The target is a histidine triad (HIT) family protein from Balneolaceae.

Target sequence: MSSIFTKIIEGEIPCHKVAETDEHIAFLDINPIAEGHTLVVPKQEIDYFFDLPTELMQSTMSLSRTISGAIDEALNPLRTGIIVQGLEVPHAHLHLVPLYKKTQPMALGHNVPVSEERMVELKEQISSHISL

Starting nanobody (VHH), numbered sequentially along the chain: EVQLVESGGRLVRTGGSLRLSCAASGRIDSRYNMGWFRQAPGKEREVVAAILGPGGIIWHADFVKGRFTISRDNAKNTVYLQMNSLKPEDTAVYYCAASLFGYGFSEESSYWGQGTQVTVSS

Structure prediction before any mutation:
């Protein structure tokens, strides 16, 4: 049956959307491990990231590069890390994790508190720097 | 330290209703994803419903849509599963889970209860 990300794509579940294209949606993780933690999700529901068609995998990375540039402009991290794991939702996705300090943990489950108001600010800041 | 205690499982007839409770203690608060899972004999554990993130986004699996409703009382630190129109195929051990893991749950990073048996007779 459809994944929770497909429900977000279809508009059944709200999200803090950062970008959307014909093939992808990008939105903030609701339990972020860093401020600006963004998920880049292909709309085609394929469980394993490395089962994606080559072109879709390539466009997922290309969009991730664009969003990382927006994160740089909006939030000024040292850099953005990438995680692909996919054990939590059976729908391929890529994590963009802004890193602000060399000692910052980059591990799923090591969450930081971000208020709803701050989530709205982050979404607006990042999306305002995106040109597609 | 952190405990999840399910209750309310029992024998009910087809078409009946039942409410499960999951009392959480310790560090579990409104930031946690909370969910109900079930496991029938010889089958893999499957997610039934969840409340995700501090915003309380509710999700139900398609096989229970319209019949089951998850809810949370943050003041009591308790999660409920209201089960209506029960069918024999709903027979399973029901587990409560809590996680700070993104949009989902993980065996390694989630807290799990011991389970409560629900049996639906024809």
């Amino acid at each position: 049956m459809s994944s929770i990300f497909t429900k977000i794509i279809e508009g059944e579940i709200p999200c803090h959307k950062v970008a959307e294209t014909d093939e992808h949606i990008a939105f903030l993780d609701i339990n972020p491990i860093a401020e600006g933690h963004t998920l880049v999700v292909p709309k085609q529901e394929i469980d394993y990231f490395f089962d994606l068609p080559t072109e879709l995998m390539q466009s997922t990375m290309s969009l991730s590069r664009t969003i990382s540039g927006a994160i740089d402009e909006a939030l000024n991290p040292l850099r953005t890390g990438i995680i692909v794991q996919g054990l939590e939702v059976p729908h391929a996705h890529l994590h963009l994790v802004p890193l602000y300090k060399k000692t910052q943990p980059m591990a799923l489950g090591h969450n930081v508190p971000v208020s709803e108001e701050r989530m709205v600010e982050l979404k607006e800041q990042i999306s305002s720097h995106i040109s597609l | 330290e952190v405990q999840l205690v399910e209750s309310g499982g029992r024998l009910v007839r087809t078409g009946g209703s039942l409410r499960l409770s999951c009392a959480a203690s310790g560090r579990i608060d409104s930031r946690y994803n909370m969910g109900w899972f079930r496991q029938a004999p010889g089958k893999e554990r499957e997610v039934v419903a969840a409340i995700l993130g501090p915003g309380g986004i509710i999700w139900h699996a398609d096989f229970v849509k319209g019949r089951f409703t998850i809810s949370r009382d943050n003041a009591k630190n308790t999660v409920y599963l209201q089960m209506n129109s029960l069918k024999p195929e709903d027979t399973a051990v029901y587990y409560c889970a809590a996680s700070l893991f993104g949009y989902g749950f993980s065996e390694e990073s989630s807290y799990w209860g011991q389970g409560t048996q629900v049996t639906v007779s024809s």

All structures and changes in binding described here come from computation, not from experiment.

## Step 1: Position 31 in CDR1

We begin with the replacement R to Y at position 31 of the binder, where the arginine only grazes target N31. The replacement is predicted to weaken binding greatly, and the variant has no reliable placement on the target. So faint an original contact does not explain the loss. The starting sequence remains the working design, the one on which the next replacement is made.

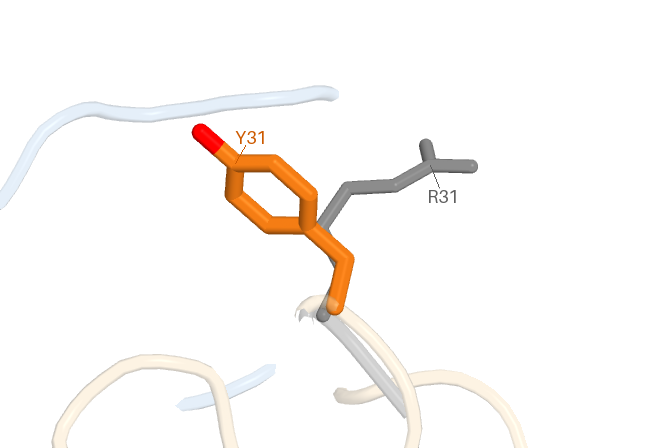
R to Y at position 31, overlaid on the earlier pose, with the old side chain gray and the new one orange; target residues, blue in the close-ups, are too distant to appear here. Dashes in these pictures mark polar contacts in a single prediction; the discussion ignores those that don't recur across predictions.

## Step 2: Positions 52 and 109

This step pairs L to F at position 52 with S to N at position 109. In CDR2, L52 rests against I4 on a target helix, while S109 in CDR3 has no lasting contact with the target.

The modelled interface deteriorates, and neither replacement is kept. F52 touches target I4 and also I30, and N109 still finds no steady partner. Elsewhere, binder Y103 loses its hydrogen bond to the backbone of target L28. The larger ring may nudge the binder out of register, although this step cannot separate the two replacements.

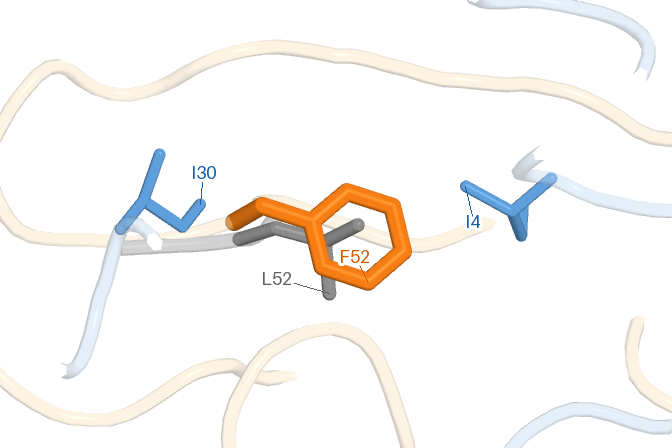
L to F at position 52, with target I4 and I30.

## Step 3: Position 33 in CDR1

Binder N33 forms a hydrogen bond with target N31. With N to D at position 33, predicted binding falls sharply, and no dependable complex emerges. Aspartate has nearly the shape of asparagine, but it is charged and its side chain cannot donate a hydrogen bond, so the site probably needs the neutral amide. N33 stays.

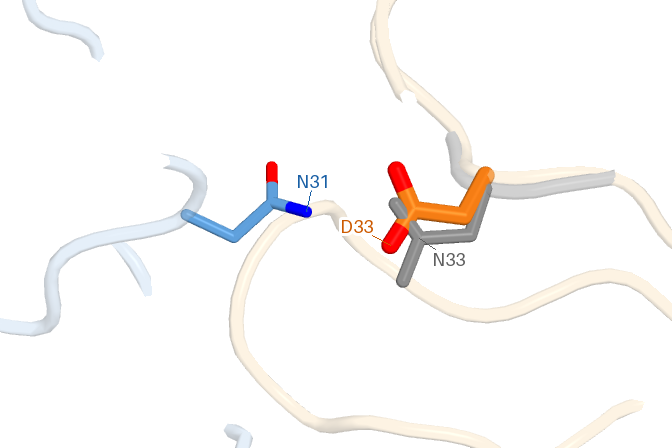
N to D at position 33, overlaid on the earlier pose beside target N31.

## Step 4: Positions 31 and 110

Here R to N at position 31 comes with S to A at position 110. The arginine brushes target N31, and the serine, in CDR3, makes no persistent contact. The pair is predicted to weaken binding severely and is dropped. The binder's placement becomes uncertain, and the old contacts reveal neither the cause nor the replacement responsible.

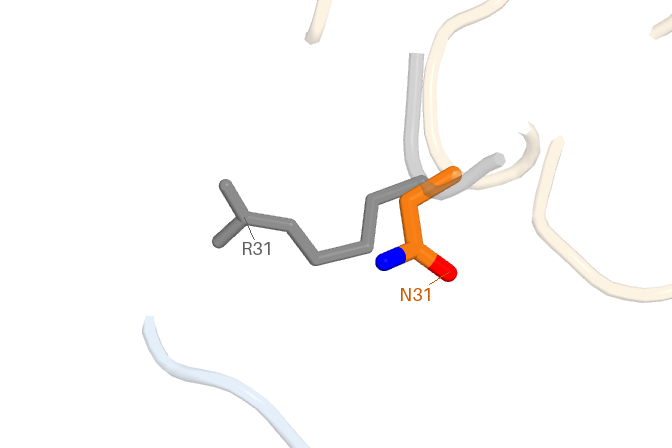
R to N at position 31, with no target residue near enough to be drawn.

## Step 5: Position 103 in CDR3

The replacement is Y to G at position 103. The tyrosine lies among target I4, F5 and I8 on the helix, F27 and L39 on strands, and D29 and I30 on a loop. It also forms a hydrogen bond to the backbone of target L28.

The modelled interface deteriorates drastically, leaving no trustworthy pose. Glycine has no side chain, so it presumably leaves this largely hydrophobic pocket empty and loosens the binder's loop as well. The working design keeps Y103.

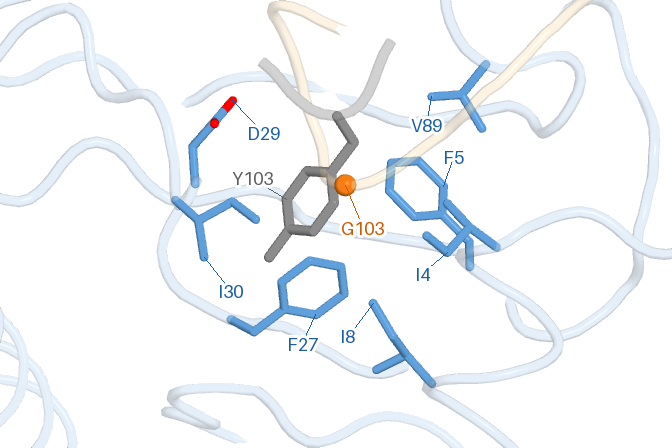
Y to G at position 103, surrounded by target I4, F5, I8, F27, D29, I30 and V89.

## Step 6: Positions 53 and 103

Next come G to L at position 53 and Y to K at position 103. G53, in CDR2, skims target I30 and N31, while Y103 occupies the pocket just described.

Binding is predicted to be far weaker, and the variant, which cannot be placed with confidence, is set aside. A charged, flexible lysine is probably a poor substitute for a ring among nonpolar residues. Leucine may also crowd the target loop, but the share of each replacement is unknown.

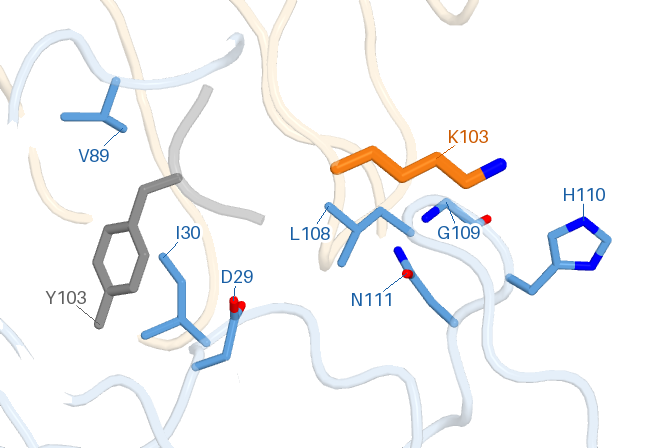
Y to K at position 103, overlaid on the earlier pose, with target D29, I30, V89 and L108 to N111.

## Step 7: Position 102 in CDR3

Binder G102 uses its backbone to form a hydrogen bond with target N31. The replacement G to N at position 102 is predicted to weaken binding, so glycine is retained. No reliable structure shows what the asparagine touches. Glycine fits tight spaces and permits unusual backbone angles, and either property could matter right beside Y103.

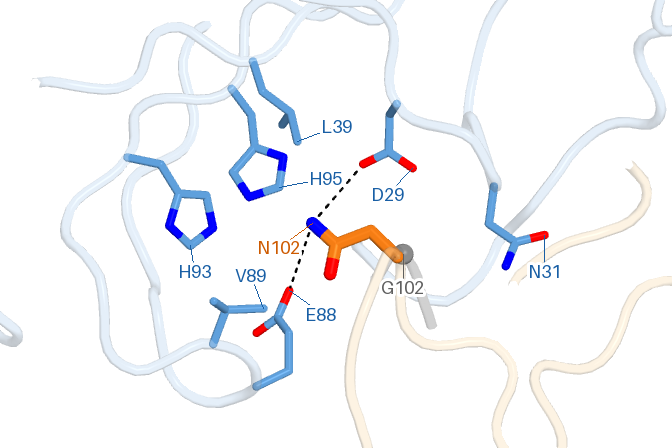
G to N at position 102, with target D29, N31, L39, E88, V89, H93 and H95.

## Step 8: Positions 31 and 52

R to N at position 31 is now combined with L to W at position 52. R31 has only its marginal contact with target N31, and L52 leans on target I4.

The modelled interface deteriorates greatly, with no settled pose, and the working design is unchanged. Both aromatic replacements at position 52 have accompanied losses, which suggests limited room there, though each came with a second replacement.

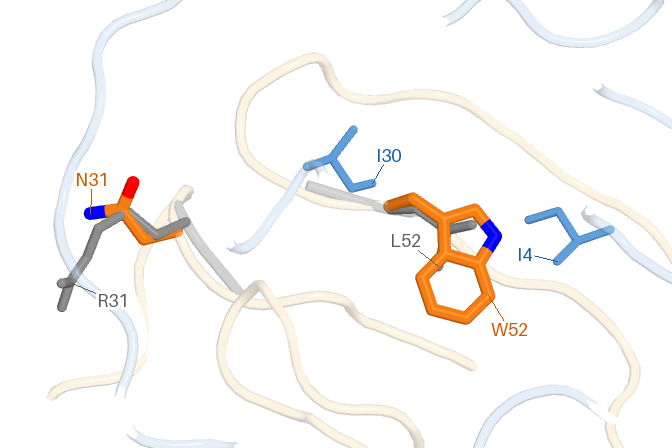
L to W at position 52 and R to N at position 31, overlaid on the earlier pose, with target I4 and I30.

## Step 9: Position 105 in CDR3

The replacement is F to I at position 105, where phenylalanine lightly contacts target L87 and E88. Predicted binding is essentially unchanged, and F105 stays. The isoleucine just reaches target E88, so the aromatic ring seems to add little that another hydrophobic side chain cannot supply.

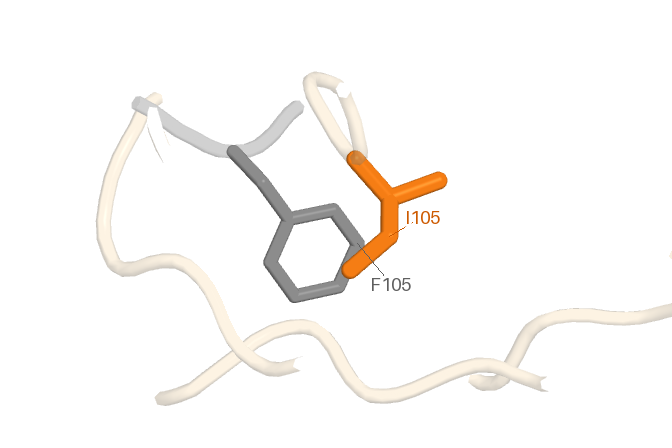
F to I at position 105, with no target residue close enough to be shown.

## Step 10: Positions 31 and 101

This step joins R to N at position 31 with F to L at position 101. R31 grazes target N31, and F101, in CDR3, sits against the target loop residues E88 and L108.

The modelled interface improves, and both replacements enter the working design. Binder N31 still only grazes target N31, and L101 keeps the partners that phenylalanine had. In this design, binder I57 lies against target I30 instead of I13, and binder F105 shares a backbone hydrogen bond with target E88.

The smaller, more flexible leucine may let CDR3 settle more closely, but neither replacement is tested alone. Asparagine at binder position 31 also appeared in two rejected pairs, which shows that a poor result for a pair need not rule out both members.

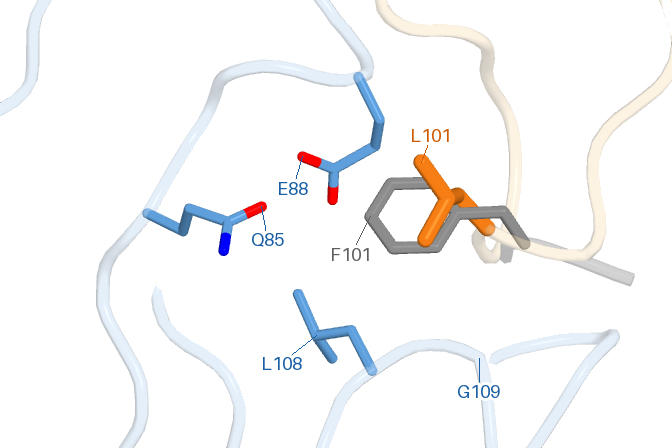
F to L at position 101, with target Q85, E88, L108 and G109.

## Step 11: Position 101 in CDR3

In the new working design, L101 contacts target E88 and L108. The replacement L to R at position 101 is predicted to weaken binding sharply, and leucine stays. Arginine could in principle pair with target E88, but no credible complex results. The position probably calls for nonpolar packing, which both leucine and phenylalanine offer.

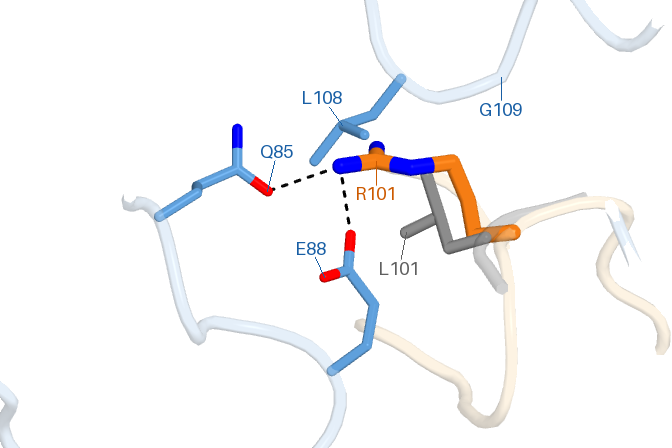
L to R at position 101, with target Q85, E88, L108 and G109.

## Step 12: Position 53 in CDR2

Now comes G to P at position 53, where glycine lies just within reach of target I30 and N31. The modelled interface deteriorates severely, the pose is uncertain, and the replacement is discarded. Proline adds bulk and restricts the backbone. Taken with the leucine in step 6, this suggests that the loop needs glycine's small size or its flexibility.

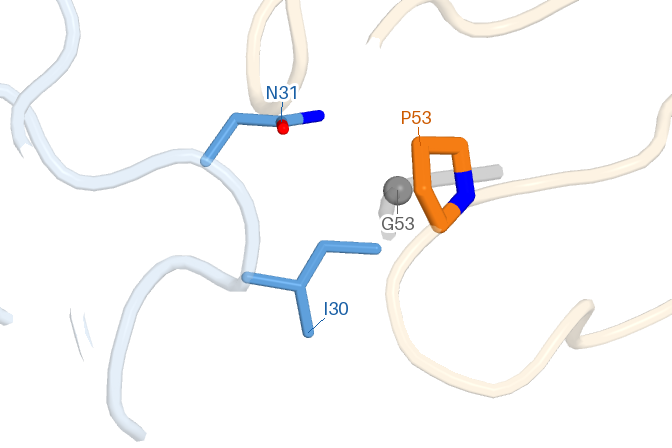
G to P at position 53, overlaid on the earlier pose, with target I30 and N31.

## Step 13: Positions 57 and 100

The replacements are I to V at position 57 and L to W at position 100. I57, in CDR2, rests on target I30, and the backbone of L100, in CDR3, forms a hydrogen bond with target N111.

Predicted binding weakens greatly, and neither is carried forward. V57 now touches target P14. W100 keeps the backbone bond, lies against target G109 and N111, and adds a hydrogen bond to the G109 backbone. However, binder W59 loses contact with target I4, and the backbone bond between binder F105 and target E88 disappears. The local gains may come at the price of shifting the whole binder.

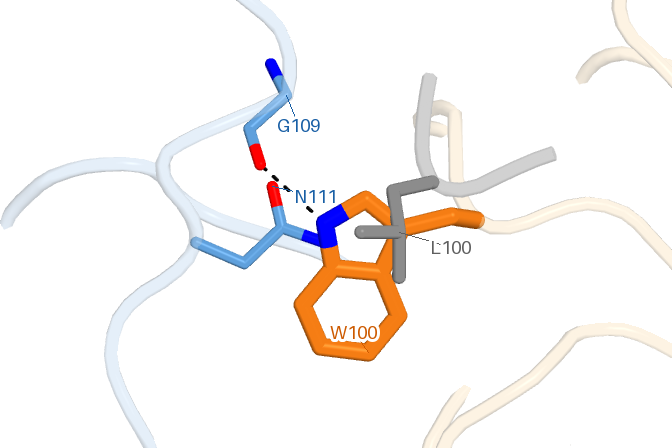
L to W at position 100, with target G109 and N111.

## Step 14: Position 52 in CDR2

L to F at position 52 is now made alone, replacing the leucine that contacts target I4. The modelled interface deteriorates steeply, so L52 remains.

F52 still touches target I4, but the hydrogen bonds from binder Y103 to target L28 and from binder F105 to target E88 are lost. The Y103 bond also vanished in step 2, which supports the inference that extra bulk here unseats CDR3.

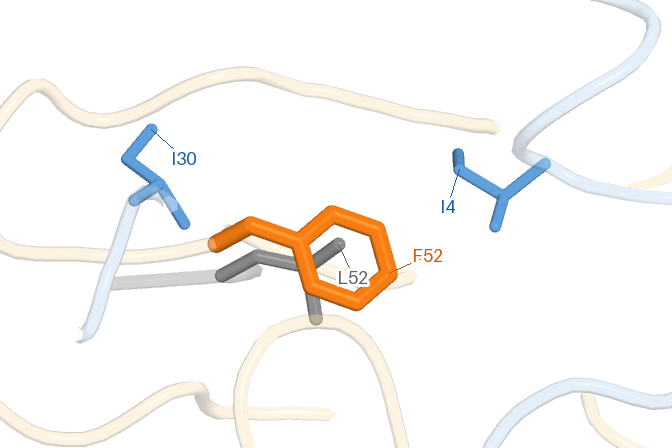
L to F at position 52, beside target I4 and I30.

## Step 15: Positions 100 and 103

Here L to Y at position 100 accompanies Y to W at position 103. L100 bonds through its backbone to target N111, and Y103 fills the pocket between helix and strands.

The pair is predicted to weaken binding by a wide margin and is rejected. Y100 keeps the backbone bond and gains packing against target G109 and N111. W103 retains the bond to target L28 and much of the pocket, but trades target I4 and L39 for C15, while binder I57 moves from target I30 to P14. Tryptophan may sit differently in the pocket, yet an aromatic residue at position 100 also accompanied the loss in step 13, so either could be responsible.

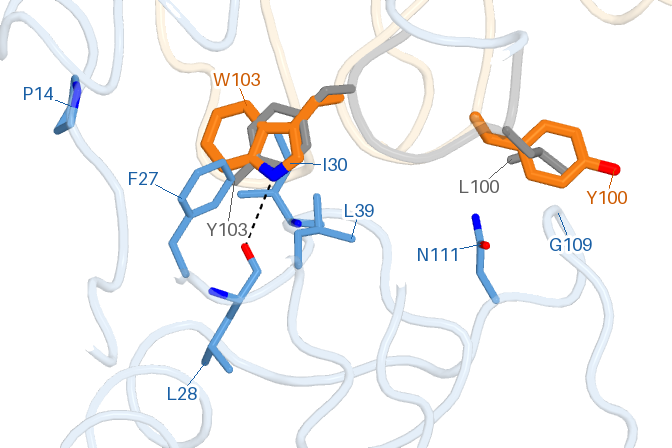
Y to W at position 103 and L to Y at position 100, with target P14, F27, L28, I30, L39, G109 and N111.

## Step 16: Position 59 in CDR2

The replacement is W to F at position 59, where tryptophan lies across target I4 and K7 on the helix and I13 in the following loop.

It is predicted to strengthen binding, and F59 joins the working design. Phenylalanine touches the same residues, so the contacts alone do not explain the gain. The smaller ring may simply fit this patch more comfortably.

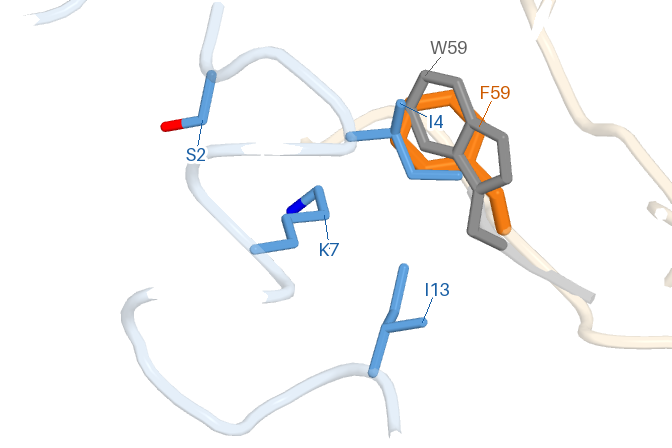
W to F at position 59, with target S2, I4, K7 and I13.

## Step 17: Positions 31 and 104

This step combines N to S at position 31 with G to L at position 104. Binder N31 brushes target N31, and G104, in CDR3, skirts target E88 and V89.

The modelled interface deteriorates greatly, no convincing pose is found, and both are dropped. Leucine may crowd the target loop or distort the binder's backbone next to Y103, though a contribution from serine cannot be excluded.

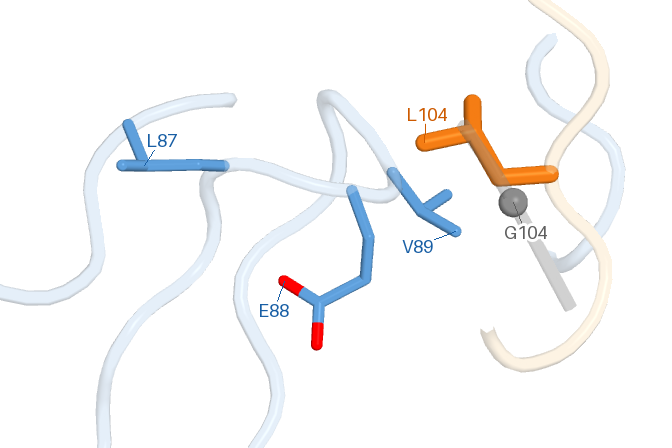
G to L at position 104, with target L87, E88 and V89.

## Step 18: Positions 104 and 105

The replacements are G to R at position 104 and F to K at position 105. G104 lightly contacts target E88 and V89, and F105 shares its backbone hydrogen bond with E88.

Binding is predicted to weaken drastically, and the working design stands. The variant has no reliable placement, despite adding positive charges near a target glutamate. As in step 17, the loss of glycine is a plausible cause, but it is not isolated.

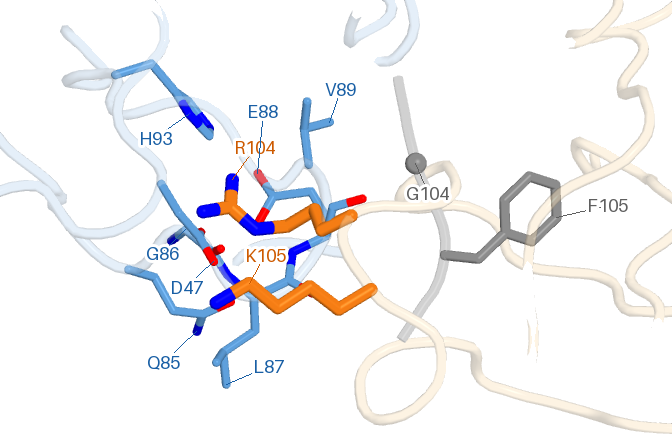
G to R at position 104 and F to K at position 105, overlaid on the earlier pose, with target D47, Q85 to V89 and H93.

## What the predictions favor

The best design overall comes from step 16 and carries R to N at position 31, W to F at position 59 and F to L at position 101. It is predicted to bind far more strongly than the starting nanobody, with moderate confidence in the modelled interface.

Final sequence: EVQLVESGGRLVRTGGSLRLSCAASGRIDSNYNMGWFRQAPGKEREVVAAILGPGGIIFHADFVKGRFTISRDNAKNTVYLQMNSLKPEDTAVYYCAASLLGYGFSEESSYWGQGTQVTVSS

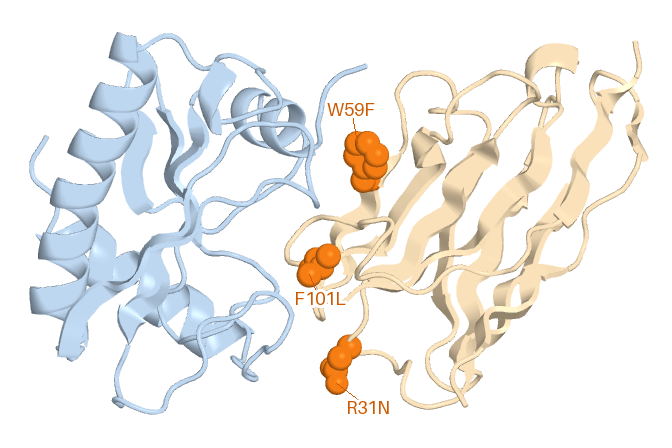
The whole final complex, with the target pale blue, the binder pale orange and the side chains that differ from the start as orange spheres.

The predictions favor an interface built around tyrosine at binder position 103, which fills a largely hydrophobic pocket and bonds to the backbone of target L28. Around it, binder L100, G102 and F105 use their backbones to bond with target N111, N31 and E88, respectively. The neutral amide of binder N33 also holds target N31. From the framework, D62 forms a salt bridge with target K7 and F63 contacts target M1, although neither position is varied.

The flanking patches appear to prefer hydrophobic side chains of moderate size: L52 against target I4, I57 against I30, F59 across I4, K7 and I13, and L101 against E88 and L108. Position 105 tolerates isoleucine where tested, while glycine is best kept at 53, 102 and probably 104. The predictions argue against replacing Y103, placing aspartate at 33 or arginine at 101, and adding aromatic bulk at 52 or perhaps 100, where a new local contact can coincide with losses elsewhere in the interface.